Client: The target is a PerC family transcriptional regulator from Pectobacteriaceae: MIIDEIKLAETLEKKHLWRRAARQWLVVFDQLVDAESRHRAAMRRQICLRRSTSQSVCYSGLNEHHLHAEGWHQ

The starting binder is a nanobody, numbered sequentially along its chain: QVQLQESGGGLVQAGGSLRLSCAASGNISSFNTMGWYRQAPGKEREFVASITSDGQTFYADSVKGRFTISRDNAKNTVYLQMNSLKPEDTAVYYCAVPSEEVRGFFPGYNYWGQGTQVTVSS

A model of the two together, with the target as the first chain:
């Protein structure tokens, strides 16, 4: 059960479906008990949410930051 | 290439307090999760605490209520305030930053510091 939920979250990441992956990592997080596992699910969710926001920024705000590439990879 | 430097370890009596610091440098971003692990002699390294970039915290049951993790994103520094210390807390404490480049849930690559010794005498 939990392994299937983890595999789904990883598949959604691989497909760059970041908002769906973030929701799926929350499903995983809610099933976990130990602190280390919960921290890992929370970290994956945060990464997915950030990448979803980067996709939006690329469409709406990229031009404001593209001039110098000064923080894009940092 | 992330470099982690721990400080603040030492010898303290049971019931005392210590504050650990870990400064991160190199190719690190402000959204990295940062955390602490510890390893007592002859034991496996165990999770202690972690904090996400947006401030969500996680604690092992053995330290909950006694330890507090915090971070200063401007300095890429994580802190571990350790109160009500017990001899069982004696260990080398390691700062850790999980690698975001490795996909997957199971332990990805972590960047580790060299460790700082905490010794709690009875």
């Amino acid at each position: 059960m939990i392994i299937d939920e983890i595999k789904l979250a990883e598949t959604l990441e691989k497909k760059h479906l970041w908002r769906r992956a973030a929701r799926q990592w929350l499903v995983v997080f809610d099933q976990l008990v130990d602190a280390e596992s919960r921290h890992r699910a929370a970290m994956r969710r945060q990464i997915c949410l950030r990448r979803s926001t980067s996709q939006s920024v690329c469409y709406s705000g990229l031009n404001e930051h593209h001039l110098h590439a000064e923080g894009w990879h940092q | 290439q992330v470099q982690l430097q721990e400080s603040g370890g030492g010898l303290v009596q049971a019931g005392g307090s210590l504050r650990l610091s870990c400064a991160a440098s190199g190719n690190i971003s402000s959204f990295n999760t940062m955390g602490w692990y510890r390893q007592a002699p002859g034991k496996e390294r165990e999770f202690v605490a972690s904090i996400t970039s947006d401030g969500q915290t996680f604690y092992a049951d053995s330290v909950k209520g006694r330890f507090t993790i915090s971070r200063d994103n401007a300095k890429n520094t994580v802190y571990l305030q350790m109160n009500s210390l017990k001899p069982e807390d004696t260990a080398v404490y390691y700062c850790a930053v999980p690698s975001e480049e490795v996909r997957g849930f199971f332990p990805g690559y972590n960047y580790w510091g060299q460790g700082t010794q905490v010794t709690v005498s009875s």

Consultant: All structures and outcomes here are computed predictions, untested by experiment.

Client: In the first step, how does replacing the binder's Glu100 with Trp change affinity?

Consultant: It is predicted to lower it. Glu100, in CDR3, rests against the target's Ile47, while the Trp variant cannot be placed reliably. An acid may suit this arginine-rich helix better than a bulky ring, but the uncertain structure cannot confirm that.

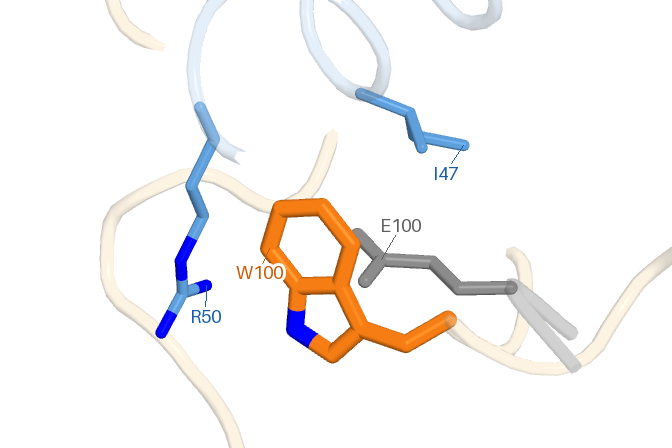
Glu100 to Trp near the target's Ile47 and Arg50, with the old side chain gray, the new one orange and target residues blue. Here and below, any dashes link polar atoms that lie close in one sampled model; the description keeps to bonds found in a majority of the models.

Client: If the incumbent, the best design so far, acquires Phe58 to Ile and Asn110 to Met, which way does binding move?

Consultant: Downward, the predictions suggest. Phe58, in CDR2, nestles among the target's Phe29, Arg38, His39 and Ala42, while Asn110, in CDR3, grazes its Arg40. The variant's placement is uncertain. Losing the ring is a plausible cause, though the replacements cannot be separated.

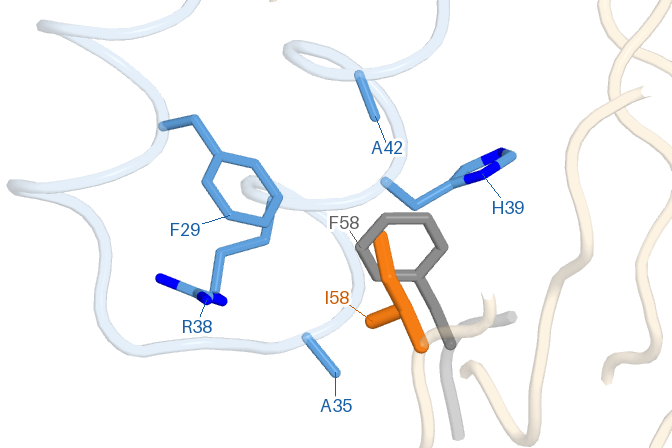
Phe58 to Ile, with the target's Phe29, Arg38, His39 and Ala42.

Client: Is Thr33 to Ser an upgrade or a downgrade?

Consultant: A large predicted upgrade, and it becomes the incumbent. Thr33, in CDR1, leans on the target's Met43. Ser keeps that contact and also meets the target's His39, forming a hydrogen bond. Shedding a methyl group may let the hydroxyl settle closer. Elsewhere, the binder's Asp54 reaches the target's Gln46, and its Phe47 leaves His39.

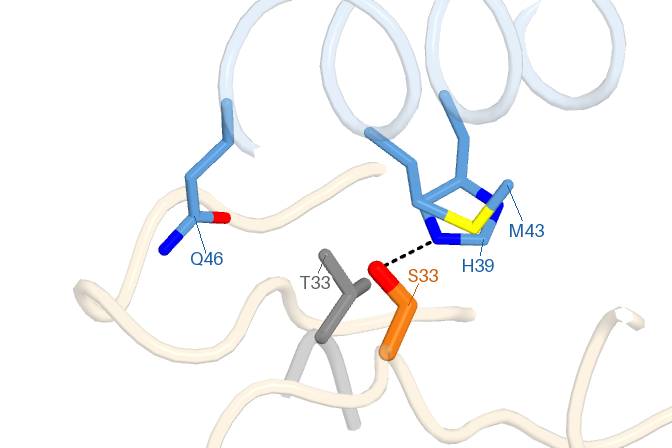
Thr33 to Ser, with the target's His39, Met43 and Gln46.

Client: Do Phe31 to Gln and Ser33 to His give better affinity than the incumbent has?

Consultant: No, predicted affinity is much poorer. Gln31, in CDR1, lies against the target's Arg50 as Phe does. His33 touches the target's Met43 and Gln46 but loses His39, and the binder's Ser53 loses its hydrogen bond to Gln46. Crowding at position 33 seems the likelier cause.

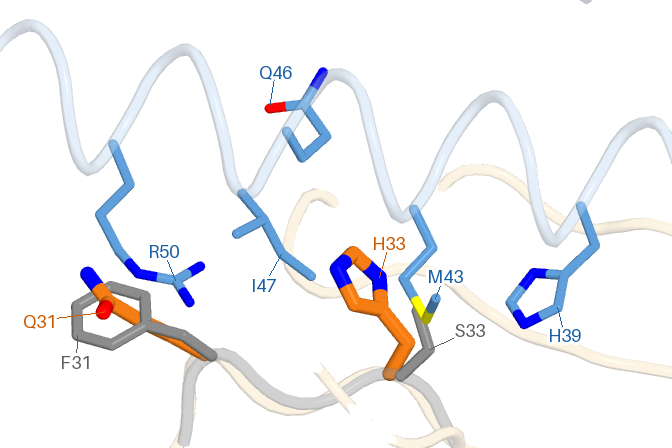
Ser33 to His and Phe31 to Gln, with the target's His39, Met43, Gln46 and Arg50.

Client: Following Phe31 to Trp and Phe58 to Tyr, how does the binder compare?

Consultant: It is predicted to bind comparably, so the incumbent stays. Trp31 keeps the contact with the target's Arg50. Tyr58 stays among the target's Phe29, Arg38 and His39, trading Ala42 for Ala35. Both replacements preserve an aromatic face, which may be why they are tolerated.

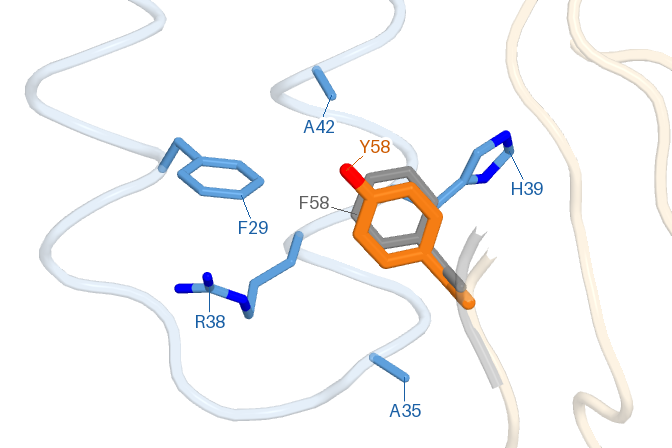
Phe58 to Tyr, with the target's Phe29, Ala35, Arg38, His39 and Ala42.

Client: Could Phe58 to Thr boost binding?

Consultant: No, it is predicted to reduce binding sharply. Thr reaches only the target's Ala35, giving up the whole patch that Phe covers, and the binder's Ser53 and Asp54 let go of the target's Gln46. New CDR3 contacts do not compensate. Since this replacement comes alone, it is good evidence that the ring matters.

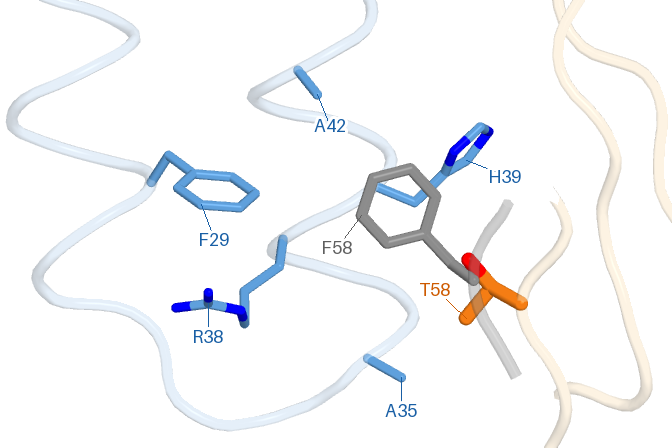
Phe58 to Thr, with the target's Phe29, Ala35, Arg38, His39 and Ala42.

Client: How do Phe31 to Ile and Val102 to Asp change affinity?

Consultant: They are expected to leave it about unchanged, and neither is kept. Phe31 touches the target's Arg50 and Val102, in CDR3, its Glu13, but neither new residue makes a lasting contact. The binder's Asn32 picks up the target's Met43, Ile47 and Arg50, perhaps offsetting those losses and that of the hydrogen bond from the binder's Ser50 to the target's His39.

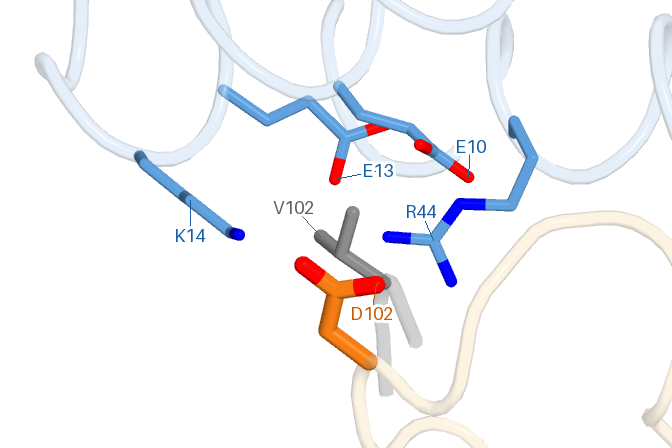
Val102 to Asp, with the target's Glu10, Glu13, Lys14 and Arg44.

Client: If the incumbent acquires Gly108 to Leu and Tyr109 to Gly, where does binding go?

Consultant: It is predicted to go down. Gly108 only brushes the target's Arg40, whereas Leu presses against its Arg40 and Met43. Position 109 has no persistent target contact either way. The added contact does not explain the decline; moving a flexible glycine may disturb the shape of CDR3.

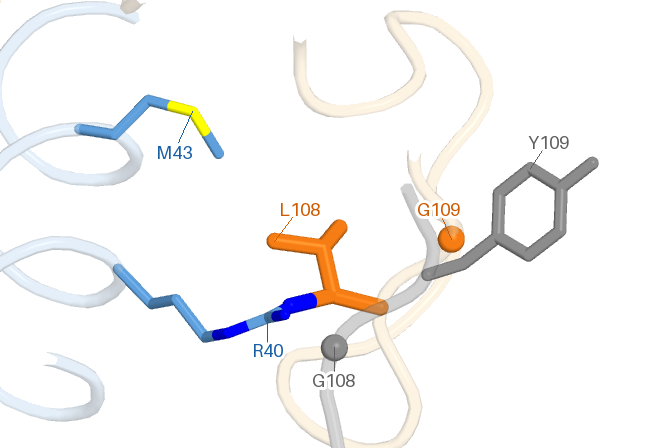
Gly108 to Leu and Tyr109 to Gly, with the target's Arg40 and Met43.

Client: Is the variant with Pro98 to Leu and Phe105 to Arg an upgrade or a downgrade?

Consultant: A large predicted downgrade. Both sit in CDR3. Leu98 keeps proline's contact with the target's Met43 and adds His39 and Arg40. But Phe105 fills a largely hydrophobic pocket formed by the target's Ile6, Trp25, Leu32, Arg40 and Ala41, and Arg leaves it, only skimming Glu10 and Arg44. A charged group probably suits that pocket poorly, though Leu98 may share the blame.

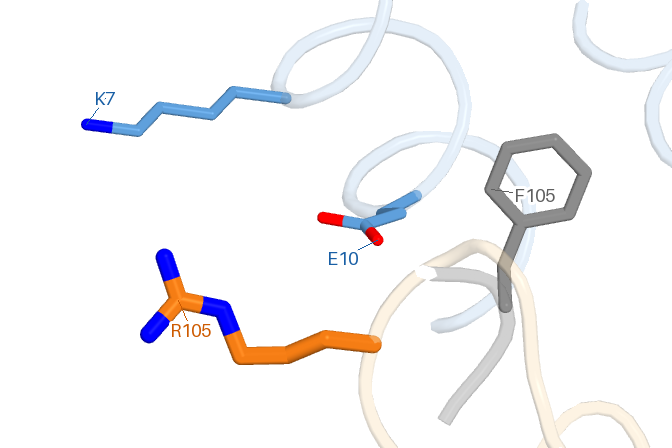
Phe105 to Arg, with the old binder laid onto the new pose and the target's Lys7 and Glu10.

Client: Does Glu101 to Pro give better affinity than the incumbent has?

Consultant: No, far poorer affinity is expected. Glu101 makes only glancing contact with the target's Arg44, and Pro makes nothing lasting, while the binder's Val102 gains the target's Met43 and Arg44. Such contact changes hardly explain the drop. Proline may constrain the CDR3 backbone, and it removes a negative charge near an arginine.

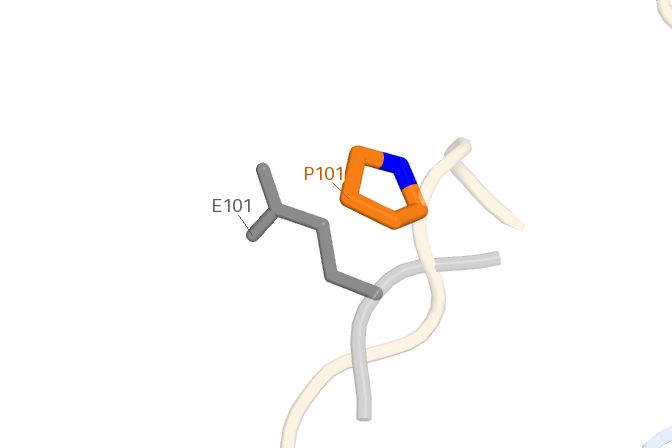
Glu101 to Pro, with no target residue close enough to be drawn.

Client: Following Phe31 to His and Phe105 to Met, how does binding compare?

Consultant: It is modelled as comparable, so the incumbent remains. His31 still meets the target's Arg50. Met105 occupies the same pocket and adds the target's Ser37, though the backbone hydrogen bond to its Arg40 goes. The pocket apparently accepts a flexible hydrophobic chain in place of a ring.

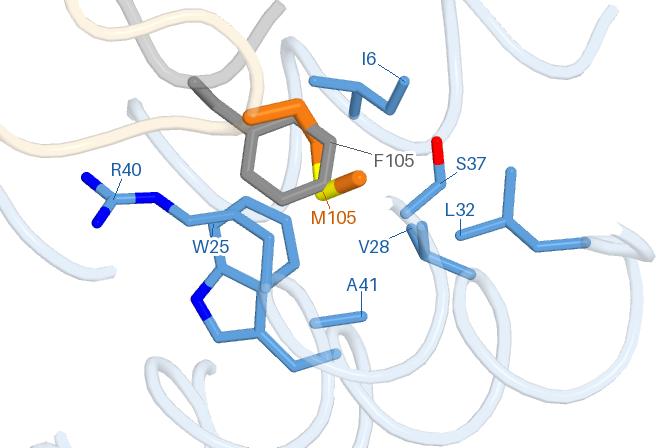
Phe105 to Met, with the target's Ile6, Trp25, Leu32, Ser37, Arg40 and Ala41.

Client: Could Ser33 to Asn and Ser53 to Asn strengthen binding?

Consultant: No, they are expected to weaken it greatly. Asn33 keeps the target's Met43 but loses His39. In CDR2, Ser53's hydrogen bond to the target's Gln46 fades to a faint touch, and the binder's Phe31 leaves the target's Arg50. Either replacement could be responsible, but position 33 again appears to prefer something small.

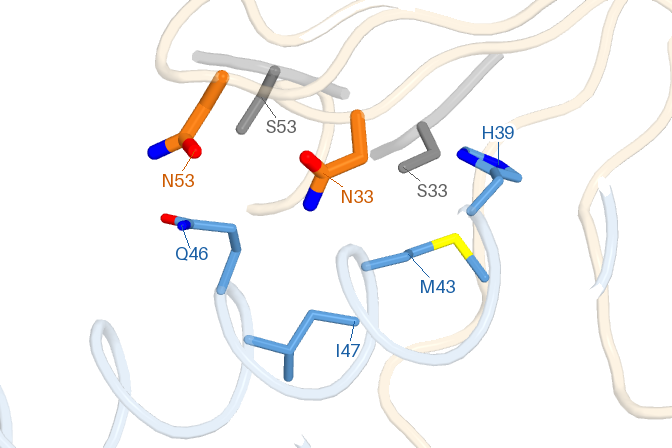
Ser33 to Asn and Ser53 to Asn, with the target's His39, Met43, Gln46 and Ile47.

Client: How does Gly108 to Asp change affinity?

Consultant: It lowers predicted affinity a great deal. Like Gly, Asp merely grazes the target's Arg40, forming no salt bridge, and the binder's Ser33 loses its hydrogen bond to the target's His39. Together with the Leu variant, this suggests the loop needs glycine's small size or backbone freedom here.

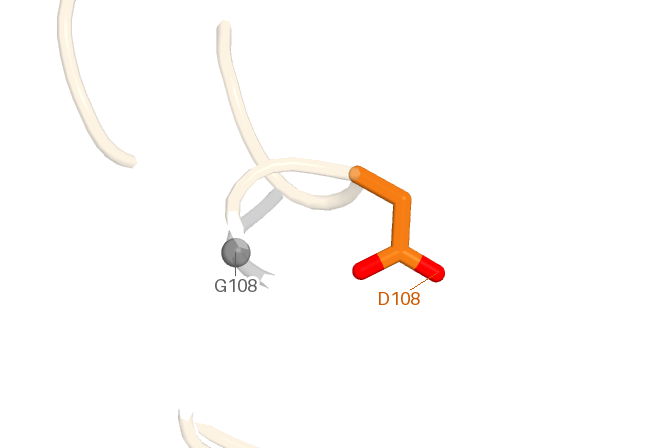
Gly108 to Asp, with the old binder laid onto the new pose and no target residue near enough to draw.

Client: If the incumbent acquires Thr52 to Ser and Phe58 to Met, which way does binding move?

Consultant: Steeply downward, as modelled. In CDR2, Thr52 lightly touches the target's His39, Met43 and Gln46, and Ser retains only His39. Met58 reaches the target's Ala35 and His39 but misses Phe29, Arg38 and Ala42. The binder shifts, and its Ser53 loses the hydrogen bond to Gln46. This fits a need for a ring at 58, although Ser52 may contribute.

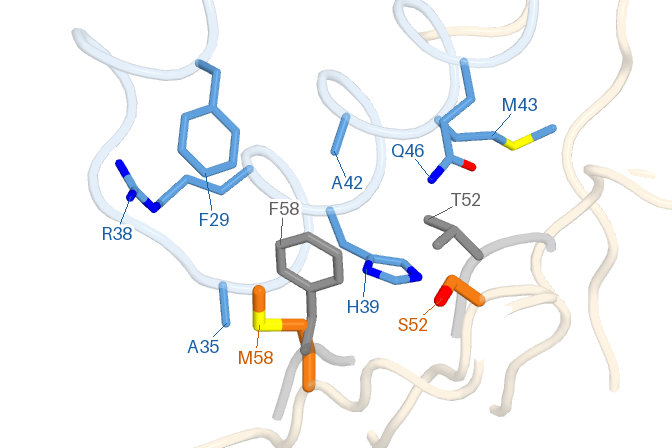
Phe58 to Met and Thr52 to Ser, with the target's Phe29, Arg38, His39, Ala42 and Gln46.

Client: Are Tyr59 to Ile and Phe106 to Leu an upgrade or a downgrade?

Consultant: Neither; the prediction is a sideways move, and they are not carried forward. Position 59, in CDR2, skims the target's Ala35 either way. Phe106, in CDR3, lies against the target's Ile3 and Ile6, while Leu only brushes its Arg40. Those hydrophobic contacts seem dispensable, though a new hydrogen bond from the binder's Asp54 to the target's Gln46 may compensate.

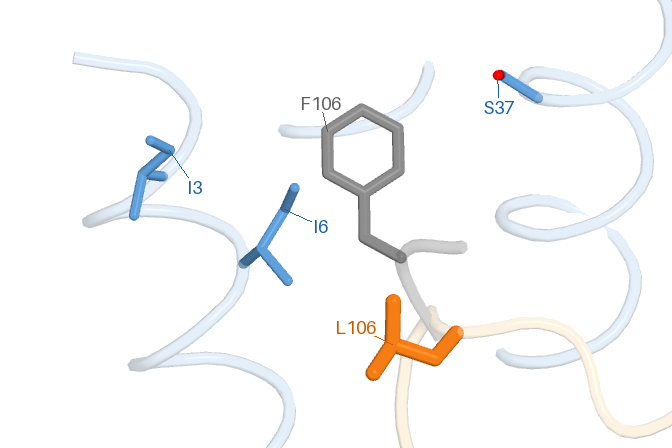
Phe106 to Leu, with the target's Ile3, Ile6 and Ser37.

Client: Do Phe31 to Ile and Val102 to Ser give better affinity than the incumbent has?

Consultant: No, predicted affinity is about equal, and the incumbent stands. Ile31 trades the target's Arg50 for its Trp72, and Ser102 gives up its Glu13. As in the earlier Ile31 variant, the binder's Asn32 gains the target's Met43, Ile47 and Arg50, while the binder's Ser50 loses its hydrogen bond. Neither replaced side chain looks essential.

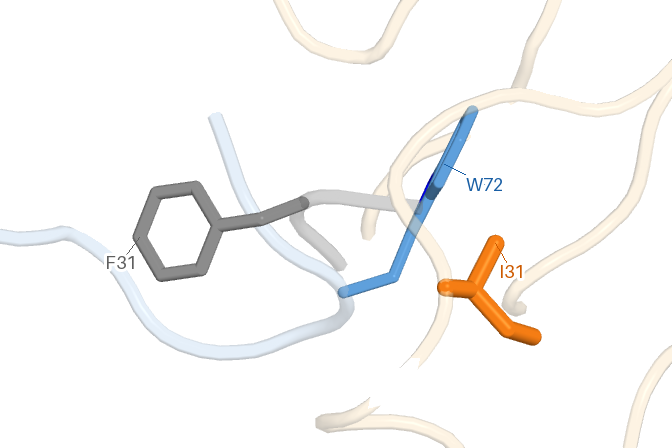
Phe31 to Ile, with the old binder laid onto the new pose and the target's Trp72.

Client: Following Ser50 to Gly and Ser53 to Arg, how does the binder compare?

Consultant: It is predicted to bind better, and becomes the incumbent. These CDR2 serines give up their hydrogen bonds to the target's His39 and Gln46 respectively, and Arg53 sits near the target's like-charged Arg50, which Phe31 leaves. However, the binder's Phe47 and Ile51 backbone now engage His39, and its Asn32 meets the target's Ile47. Glycine may allow a closer fit, but neither replacement can be credited alone.

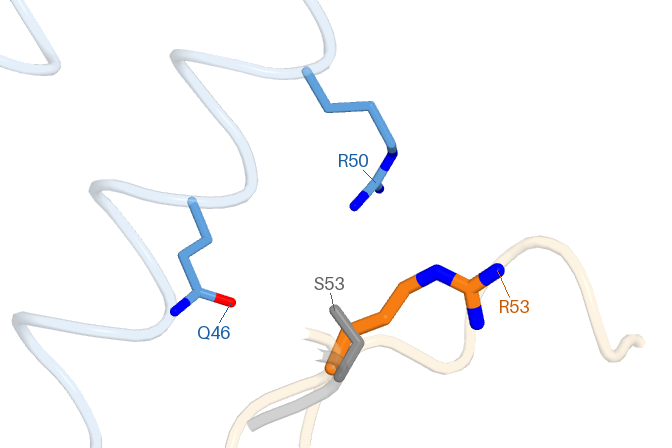
Ser53 to Arg, with the target's Gln46 and Arg50.

Client: Which design is best overall?

Consultant: This incumbent, carrying Thr33 to Ser, Ser50 to Gly and Ser53 to Arg. It has a confidently modelled interface and is predicted to bind far better than the start: QVQLQESGGGLVQAGGSLRLSCAASGNISSFNSMGWYRQAPGKEREFVAGITRDGQTFYADSVKGRFTISRDNAKNTVYLQMNSLKPEDTAVYYCAVPSEEVRGFFPGYNYWGQGTQVTVSS

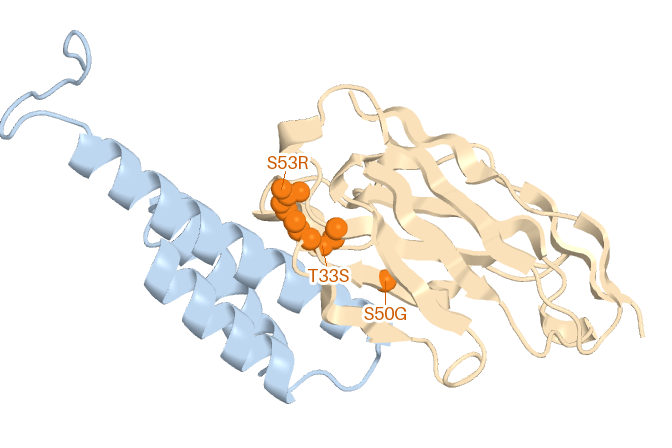
The final complex, with the target pale blue, the binder pale orange and side chains that differ from the start as orange spheres.

Client: What does this target want from a binder?

Consultant: The predictions favor two anchors: an aromatic ring at binder position 58, against the target's Phe29, Arg38 and His39, and a hydrophobic Phe or Met at 105, in the pocket by its Ile6, Trp25 and Leu32. They favor a small Ser at 33 beside the target's Met43, although its hydrogen bond to His39 is absent from the final model, and Gly50 paired with Arg53.

Polar contacts complete that model. The binder's Glu100 forms salt bridges with the target's Arg50 and Arg51, and its Arg103 with the target's Glu10. Framework Tyr37 hydrogen-bonds to the target's Glu36 and Arg40, and the CDR3 backbone to its Arg40 and Arg44.

Binder positions 31, 59, 102 and 106 appear tolerant. The predictions argue against losing the ring at 58, enlarging 33, putting Arg at 105, Trp at 100 or Pro at 101, and replacing Gly108.